# Nanobody variants against an ABM domain-containing protein

A histidine, the only one in the site, sat in a helix of the target, an ABM domain-containing protein from Actinomycetes. The site also spanned strands and loops that mixed nonpolar and charged side chains.

Target sequence: MTTNQNTNQNTDGAGSDEPVALYGFLTPKDGHREQLRELLASLVEPSRSHRGSLVYRLQEQEDGRFFLYELWASRAELALHHGTAVLKDVLARLPEHLAGAPEAYEGRLVGE

Starting nanobody (VHH, 124 residues): QVQLQESGGGLVQPGSSLRLSCAASGFKFEFYTMHWVRQAPGKGPEWVSSISGNGKTTNYATSVKGRFSISRDNPSKTLYLQMNSLRPEDSAVYYCAAQDAWQFGPDLDNFAYRGQGTQVTVSS

Here is the predicted structure of the unmutated complex.
């Protein structure tokens, strides 16, 4: 998701203490389902172990898409996660296994 | 090898227009959200605009909204920024940058790829 006016009066480094929820779907290219599964699964433990990771859940859907849900303690900690070499390596490799750009969304928890 | 190469900058008078281009190679351009970022001398980088991989979603910083228009041509792997009604405060080096496929919001320190920039100077 890109920044819009209503959510980005502050810089990423000046964000609130509120948790950030991220989720979406990744669709494998025909014949790449196993390769995508392995690549995405390789992120799970490193991401769950990162400071600020509250939830990191990968799920394979019956239709062959992968669903990923992430909850981070703050936008600052999410930004540190995005800077890690492990994530950057995986992100550079994703397009080889995808049928198109991921469907990705950001949200704020309600009642937490 | 990944390359992002900006062009189209120059010295212009206030109120003028310029069109910046960014030629991309070495990666699957259409899978990346592309951004324009600018940096004036002695200041930190300032996000300007973004456009989604398929070109359907665009966003702008408040300071440029209504004056600048971002677009892309995926077959030619080229990103554009049309800048109208230029002001002295728009003077900066303008960079294009590619956001990783699973990255949310502009993270000025963590773009996957960034160009070297093109100078835009607006002065009387």

No experiments stand behind these structures or binding outcomes; all are computed predictions. Residues are numbered sequentially along each chain, not by an antibody scheme. Each candidate carried mutations in the nanobody and was compared with the baseline, the best design up to that point.

## 1. F104Y and G105I

In simulations of the complex, the F104Y/G105I candidate was predicted to bind less favorably than the baseline. It added a hydroxyl and a branched side chain at adjacent CDR3 positions. Neither design had a reliable pose, so contacts could not explain the decline.

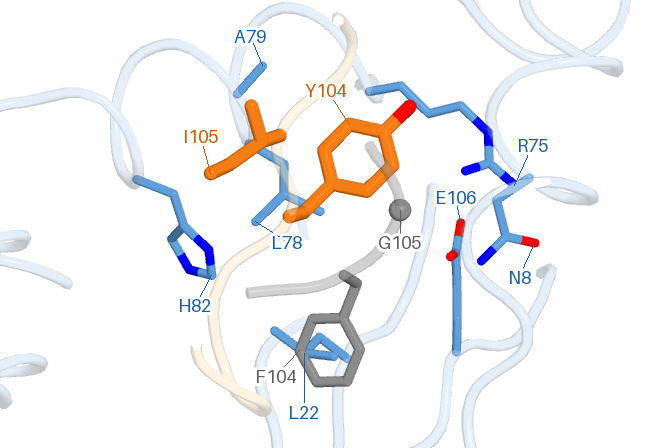
F104Y and G105I near target L22, L78, H82 and E106, with old side chains gray, new ones orange and target residues blue. The close-ups each come from a single predicted structure, whose polar contacts are dashed; the text counts only contacts that most of the models share.

## 2. F31Y

The F31Y candidate's predicted binding underperformed the baseline. The mutation added only a hydroxyl to a CDR1 ring, but its surroundings were uncertain in both models.

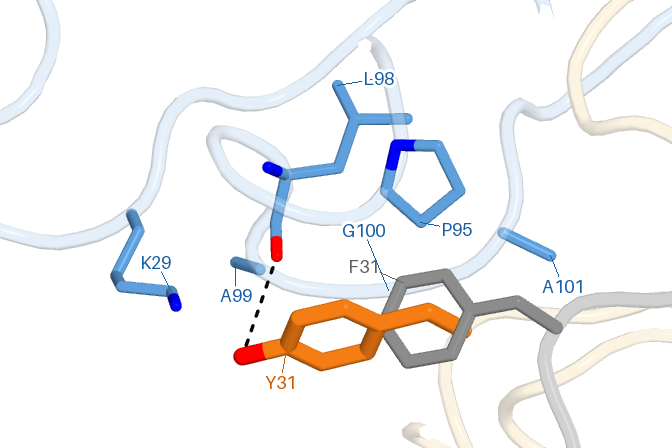
F31Y near target P95, L98, A99 and G100.

## 3. P106R and N110F

As far as modelled binding went, P106R with N110F was detrimental. CDR3 exchanged a rigid proline for a positive charge, and an amide for an aromatic ring. Neither design could be placed with confidence, leaving the cause open.

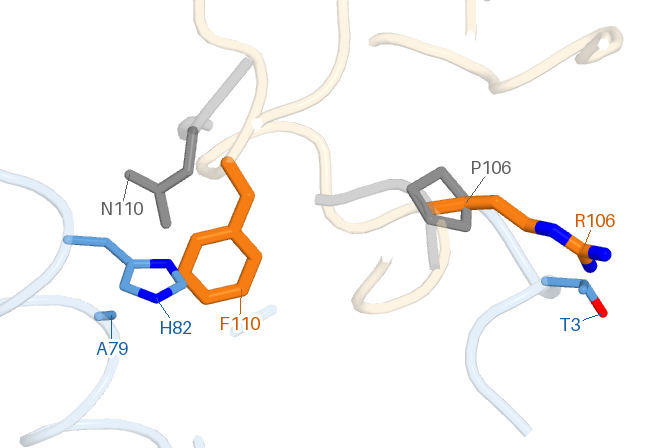
P106R and N110F near target T3, A79 and H82, with the old binder laid onto the new pose.

## 4. A101S

A101S was predicted to be detrimental to binding, relative to the baseline. Serine kept this CDR3 position small while making it more polar. No dependable contacts were available before or after.

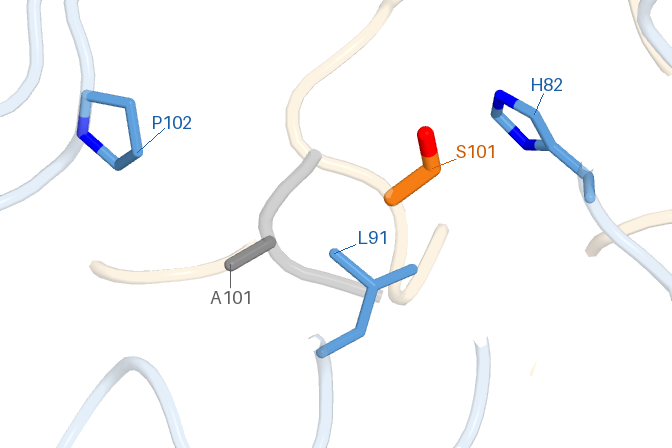
A101S near target H82, L91 and P102.

## 5. A101V

In simulations, the A101V candidate was predicted to bind more favorably than the baseline. The nanobody now had a well-defined pose, with its V101 against target L91, L94, P95 and P102. This leucine and proline patch probably rewarded extra nonpolar bulk, which valine supplied and serine had not. A101V was carried forward.

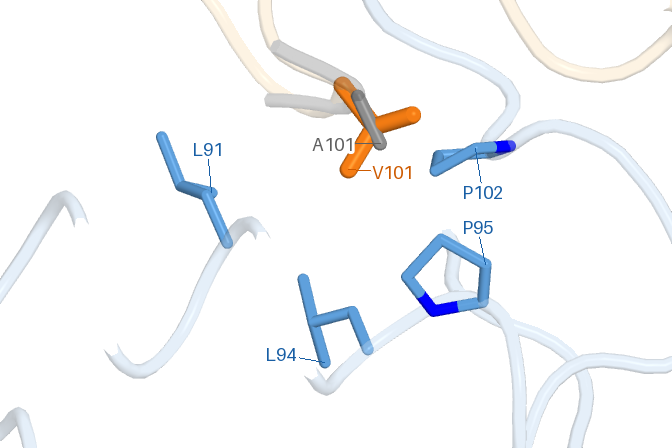
A101V near target L91, L94, P95 and P102.

## 6. Y32R and N59D

The Y32R/N59D candidate's computed binding fell far below the baseline's. In CDR1, Y32 had rested against target P95, whereas N59 in CDR2 had no consistent partner. After the mutations the pose was uncertain. Losing an aromatic ring against proline was a plausible cause, although the two new charges were not tested separately.

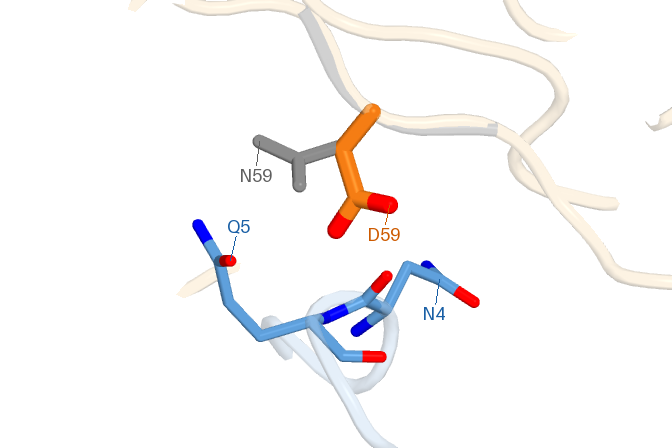
N59D near target N4 and Q5, with the candidate laid onto the earlier pose.

## 7. N54K

For predicted binding, N54K was neutral. The pose moved, but neither asparagine nor lysine engaged the target consistently from this CDR2 position, which may explain why the charge was tolerated. The mutation was not kept.

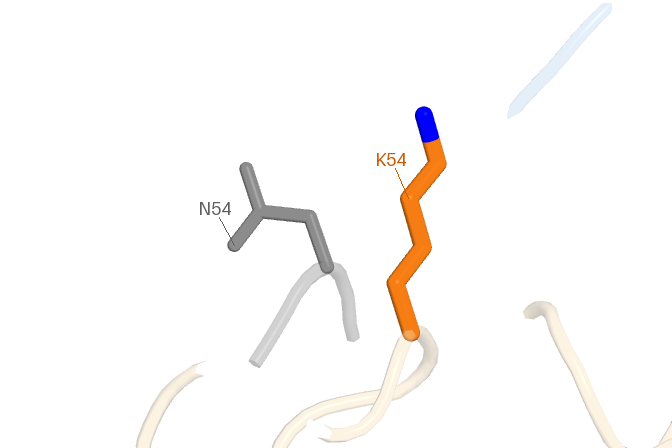
N54K, with no target residue close enough to be drawn.

## 8. F31Y on the A101V background

F31Y, now combined with A101V, was expected to be strongly detrimental relative to the baseline. The binder's F31 had nestled against target P95, L98, A99, G100 and A101, whereas the tyrosine candidate had no trustworthy pose. Declines on both backgrounds suggested that this largely nonpolar stretch lacked either room or a hydrogen-bond partner for the hydroxyl.

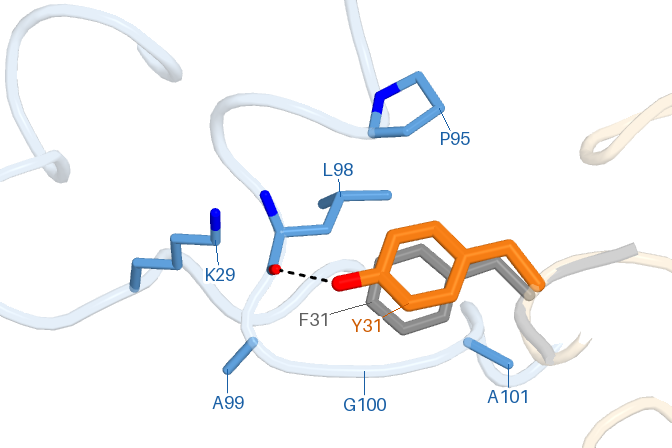
F31Y near target K29, P95 and L98 through A101.

## 9. K28I and F31Q

In the simulated complex, the K28I/F31Q candidate was predicted to bind far less favorably than the baseline. K28 in CDR1 had touched target P95 while lying near the like charge of target K29. Isoleucine removed that potential repulsion, but glutamine replaced the binder's well-packed F31 ring with a polar amide, and the pose became unreliable. The lost ring was the likelier cause, though neither mutation was isolated.

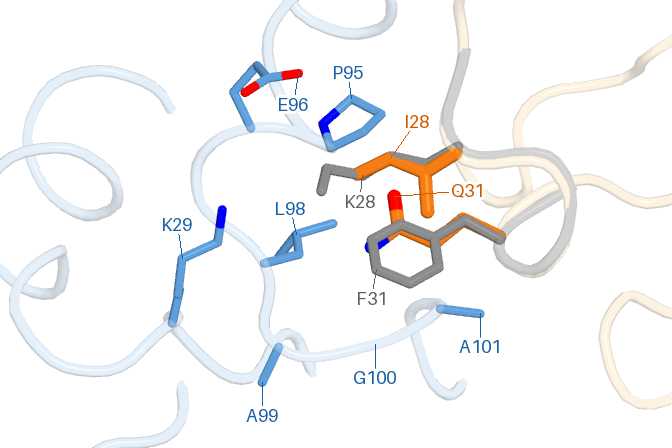
K28I and F31Q near target K29, P95 and L98, with the candidate laid onto the earlier pose.

## 10. P106G

The P106G candidate's modelled binding paralleled the baseline. The CDR3 proline had held no persistent contact, and glycine only grazed target Q9. The pose shifted, separating binder F31 from target A101. Proline's rigidity appeared dispensable here, but the baseline was retained.

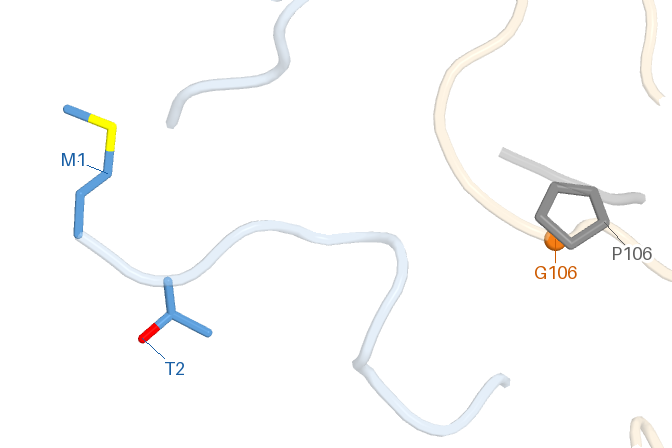
P106G near target M1 and T2.

## 11. F104K

As far as computed binding went, F104K was neutral. The CDR3 phenylalanine had lain against target V20, L78 and E106; in an altered pose, lysine lay against target Y105 and E106. Binder F31, V101 and Q103 lost contact with target A101, P95 and H82, respectively. A positive charge beside the glutamate may have offset these losses, and an aromatic ring seemed unnecessary at this position. The mutation was not adopted.

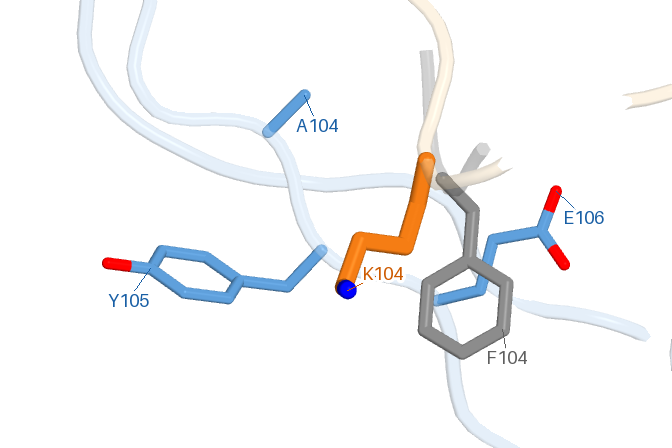
F104K near target A104, Y105 and E106, with the old binder laid onto the new pose.

## 12. N59L

Relative to the baseline, N59L was predicted to be neutral. Neither side chain found a lasting partner, so the added hydrophobic surface apparently went unused. A change in pose again parted binder F31 from target A101, and the baseline stood.

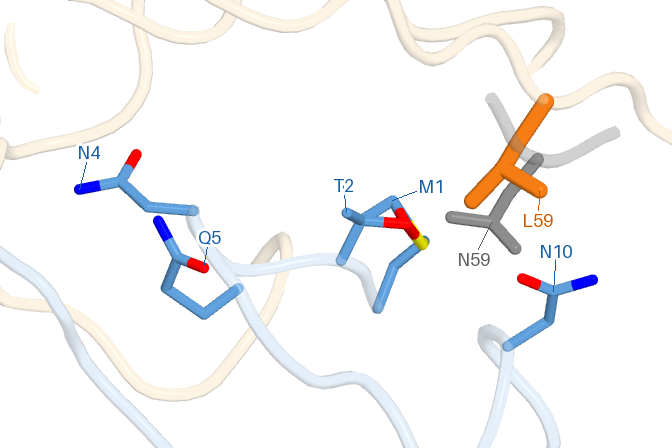
N59L near target N4, Q5 and N10.

## 13. G53A

In simulations with the target, the G53A candidate was predicted to bind more favorably than the baseline. The CDR2 glycine had made no regular contact, while alanine brushed target A101, which binder F31 released as the pose adjusted. So light a touch hardly explained the gain; alanine may also have restricted the loop's flexibility. G53A joined A101V in the baseline.

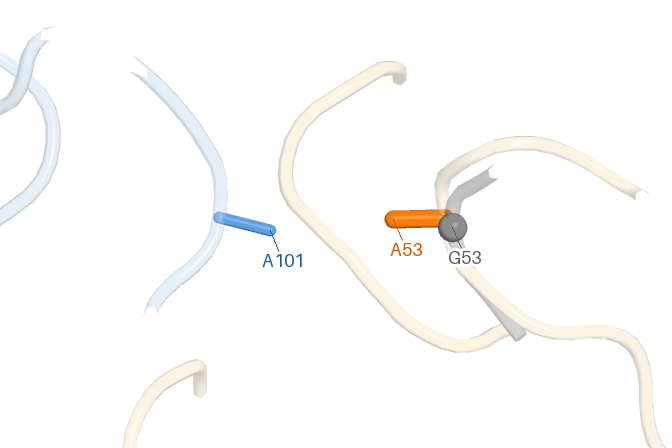
G53A near target A101.

## 14. F31P and F104L

The F31P/F104L candidate's predicted binding greatly underperformed the baseline. Binder F31 had covered target P95, L98 and G100, but proline reached only P95 in the shifted pose. At binder position 104, leucine kept target L22 and E106 and lost Y105. Since that position had tolerated lysine, F31P was the more probable cause, although the pairing left this unproven.

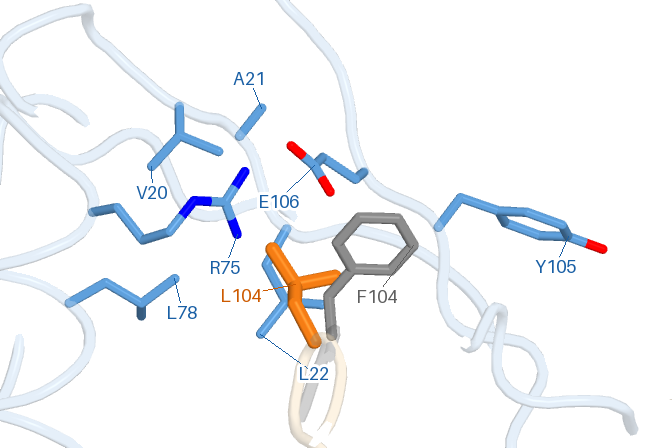
F104L near target L22, L78, Y105 and E106.

## 15. G105P

In terms of modelled binding, G105P was neutral. The CDR3 glycine had lacked a stable contact, and proline only skimmed target R75 and E106 as the nanobody repositioned. The loop seemed to accept a constrained backbone without profiting from it, and glycine stayed.

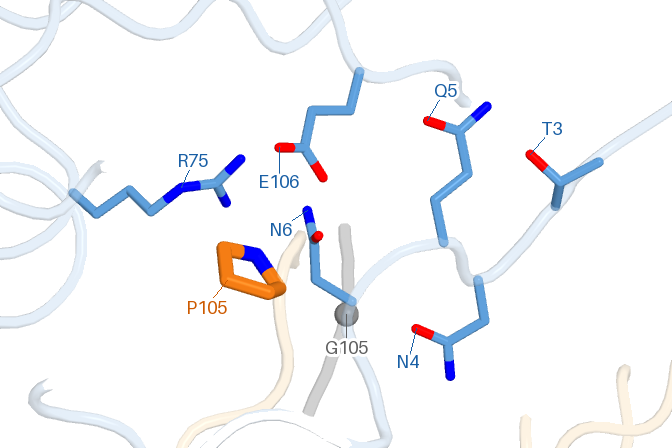
G105P near target Q5, R75 and E106.

## 16. Q99Y

Q99Y was expected to be highly detrimental to binding, compared with the baseline. Neither residue at this CDR3 position contacted the target steadily, yet the pose changed and binder N110 lost its backbone hydrogen bond to target K88. The bulky ring may have acted indirectly, by disturbing the loop's shape.

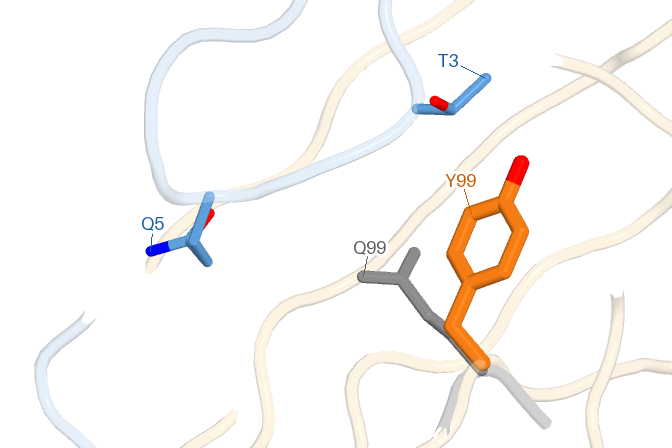
Q99Y near target T3 and Q5.

## 17. Q103A and F104P

In simulations, the Q103A/F104P candidate's computed binding was more favorable than the baseline's. Binder Q103 had packed against target H82, whereas alanine barely reached target L22 and H82. Binder position 104 left target L22, Y105 and E106 and, as proline, settled against helical L78 and H82.

In the new pose, binder G105 gained a backbone hydrogen bond to target E106, and binder F31 met target A99. A small residue followed by a rigid one may have fitted CDR3 more closely to the helix, but neither could be credited alone. Both were carried forward.

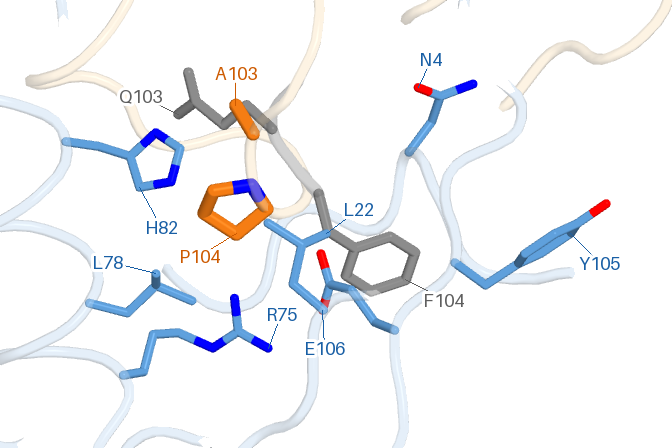
Q103A and F104P near target L22, L78, H82 and E106.

## 18. Y32P

The Y32P candidate's computed binding fell far short of the baseline's. Proline lost the tyrosine's contact with target P95, and neighboring binder F31 lost target A99. Together with the earlier arginine-containing candidate, this suggested that the ring mattered, although proline may also have distorted CDR1.

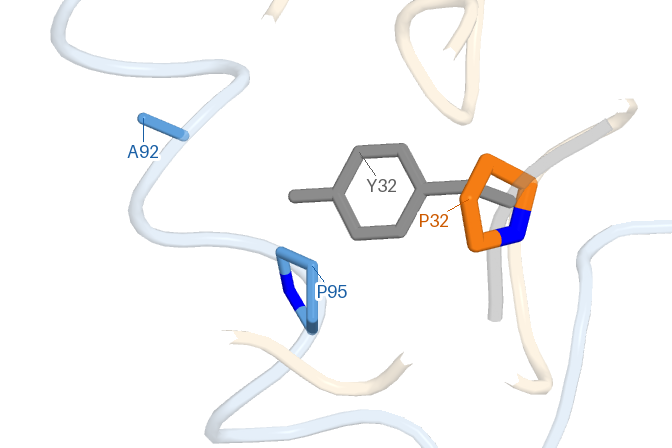
Y32P near target A92 and P95.

## Overall best design and target preferences

Candidate 17, carrying G53A, A101V, Q103A and F104P, was the best overall. It was predicted to bind far better than the start, with a confidently modelled interface.

Final sequence: QVQLQESGGGLVQPGSSLRLSCAASGFKFEFYTMHWVRQAPGKGPEWVSSISANGKTTNYATSVKGRFSISRDNPSKTLYLQMNSLRPEDSAVYYCAAQDVWAPGPDLDNFAYRGQGTQVTVSS

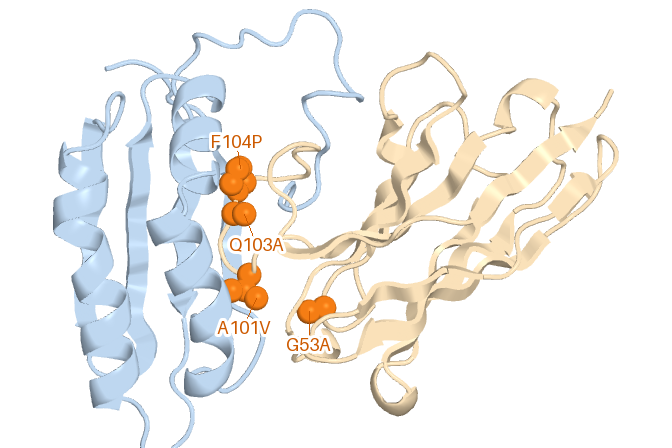
The final complex, with the target pale blue, the binder pale orange and side chains differing from the start as orange spheres.

CDR3 carried much of the interface. Its W102 packed against target L22, Y23, G24, L26, L68, P102 and A104, with a hydrogen bond to E70 and a backbone hydrogen bond to H82. Target K88 formed a salt bridge with binder D100 and backbone hydrogen bonds with binder N110 and F111. Framework W47 met target Q9 and N10. Binder W47, D100, W102 and F111 were never varied, so their importance was inferred from contacts alone.

Around this tryptophan and acidic anchor in CDR3, the predictions favored a branched nonpolar residue at binder position 101, an alanine–proline pair at 103 and 104, and alanine at 53. In CDR1 they favored phenylalanine at 31 and tyrosine at 32, both against target P95. They disfavored candidates with polar groups at binder positions 31 or 101, proline at 31 or 32, or a bulky ring at 99, while single substitutions at 54 and 59 offered nothing.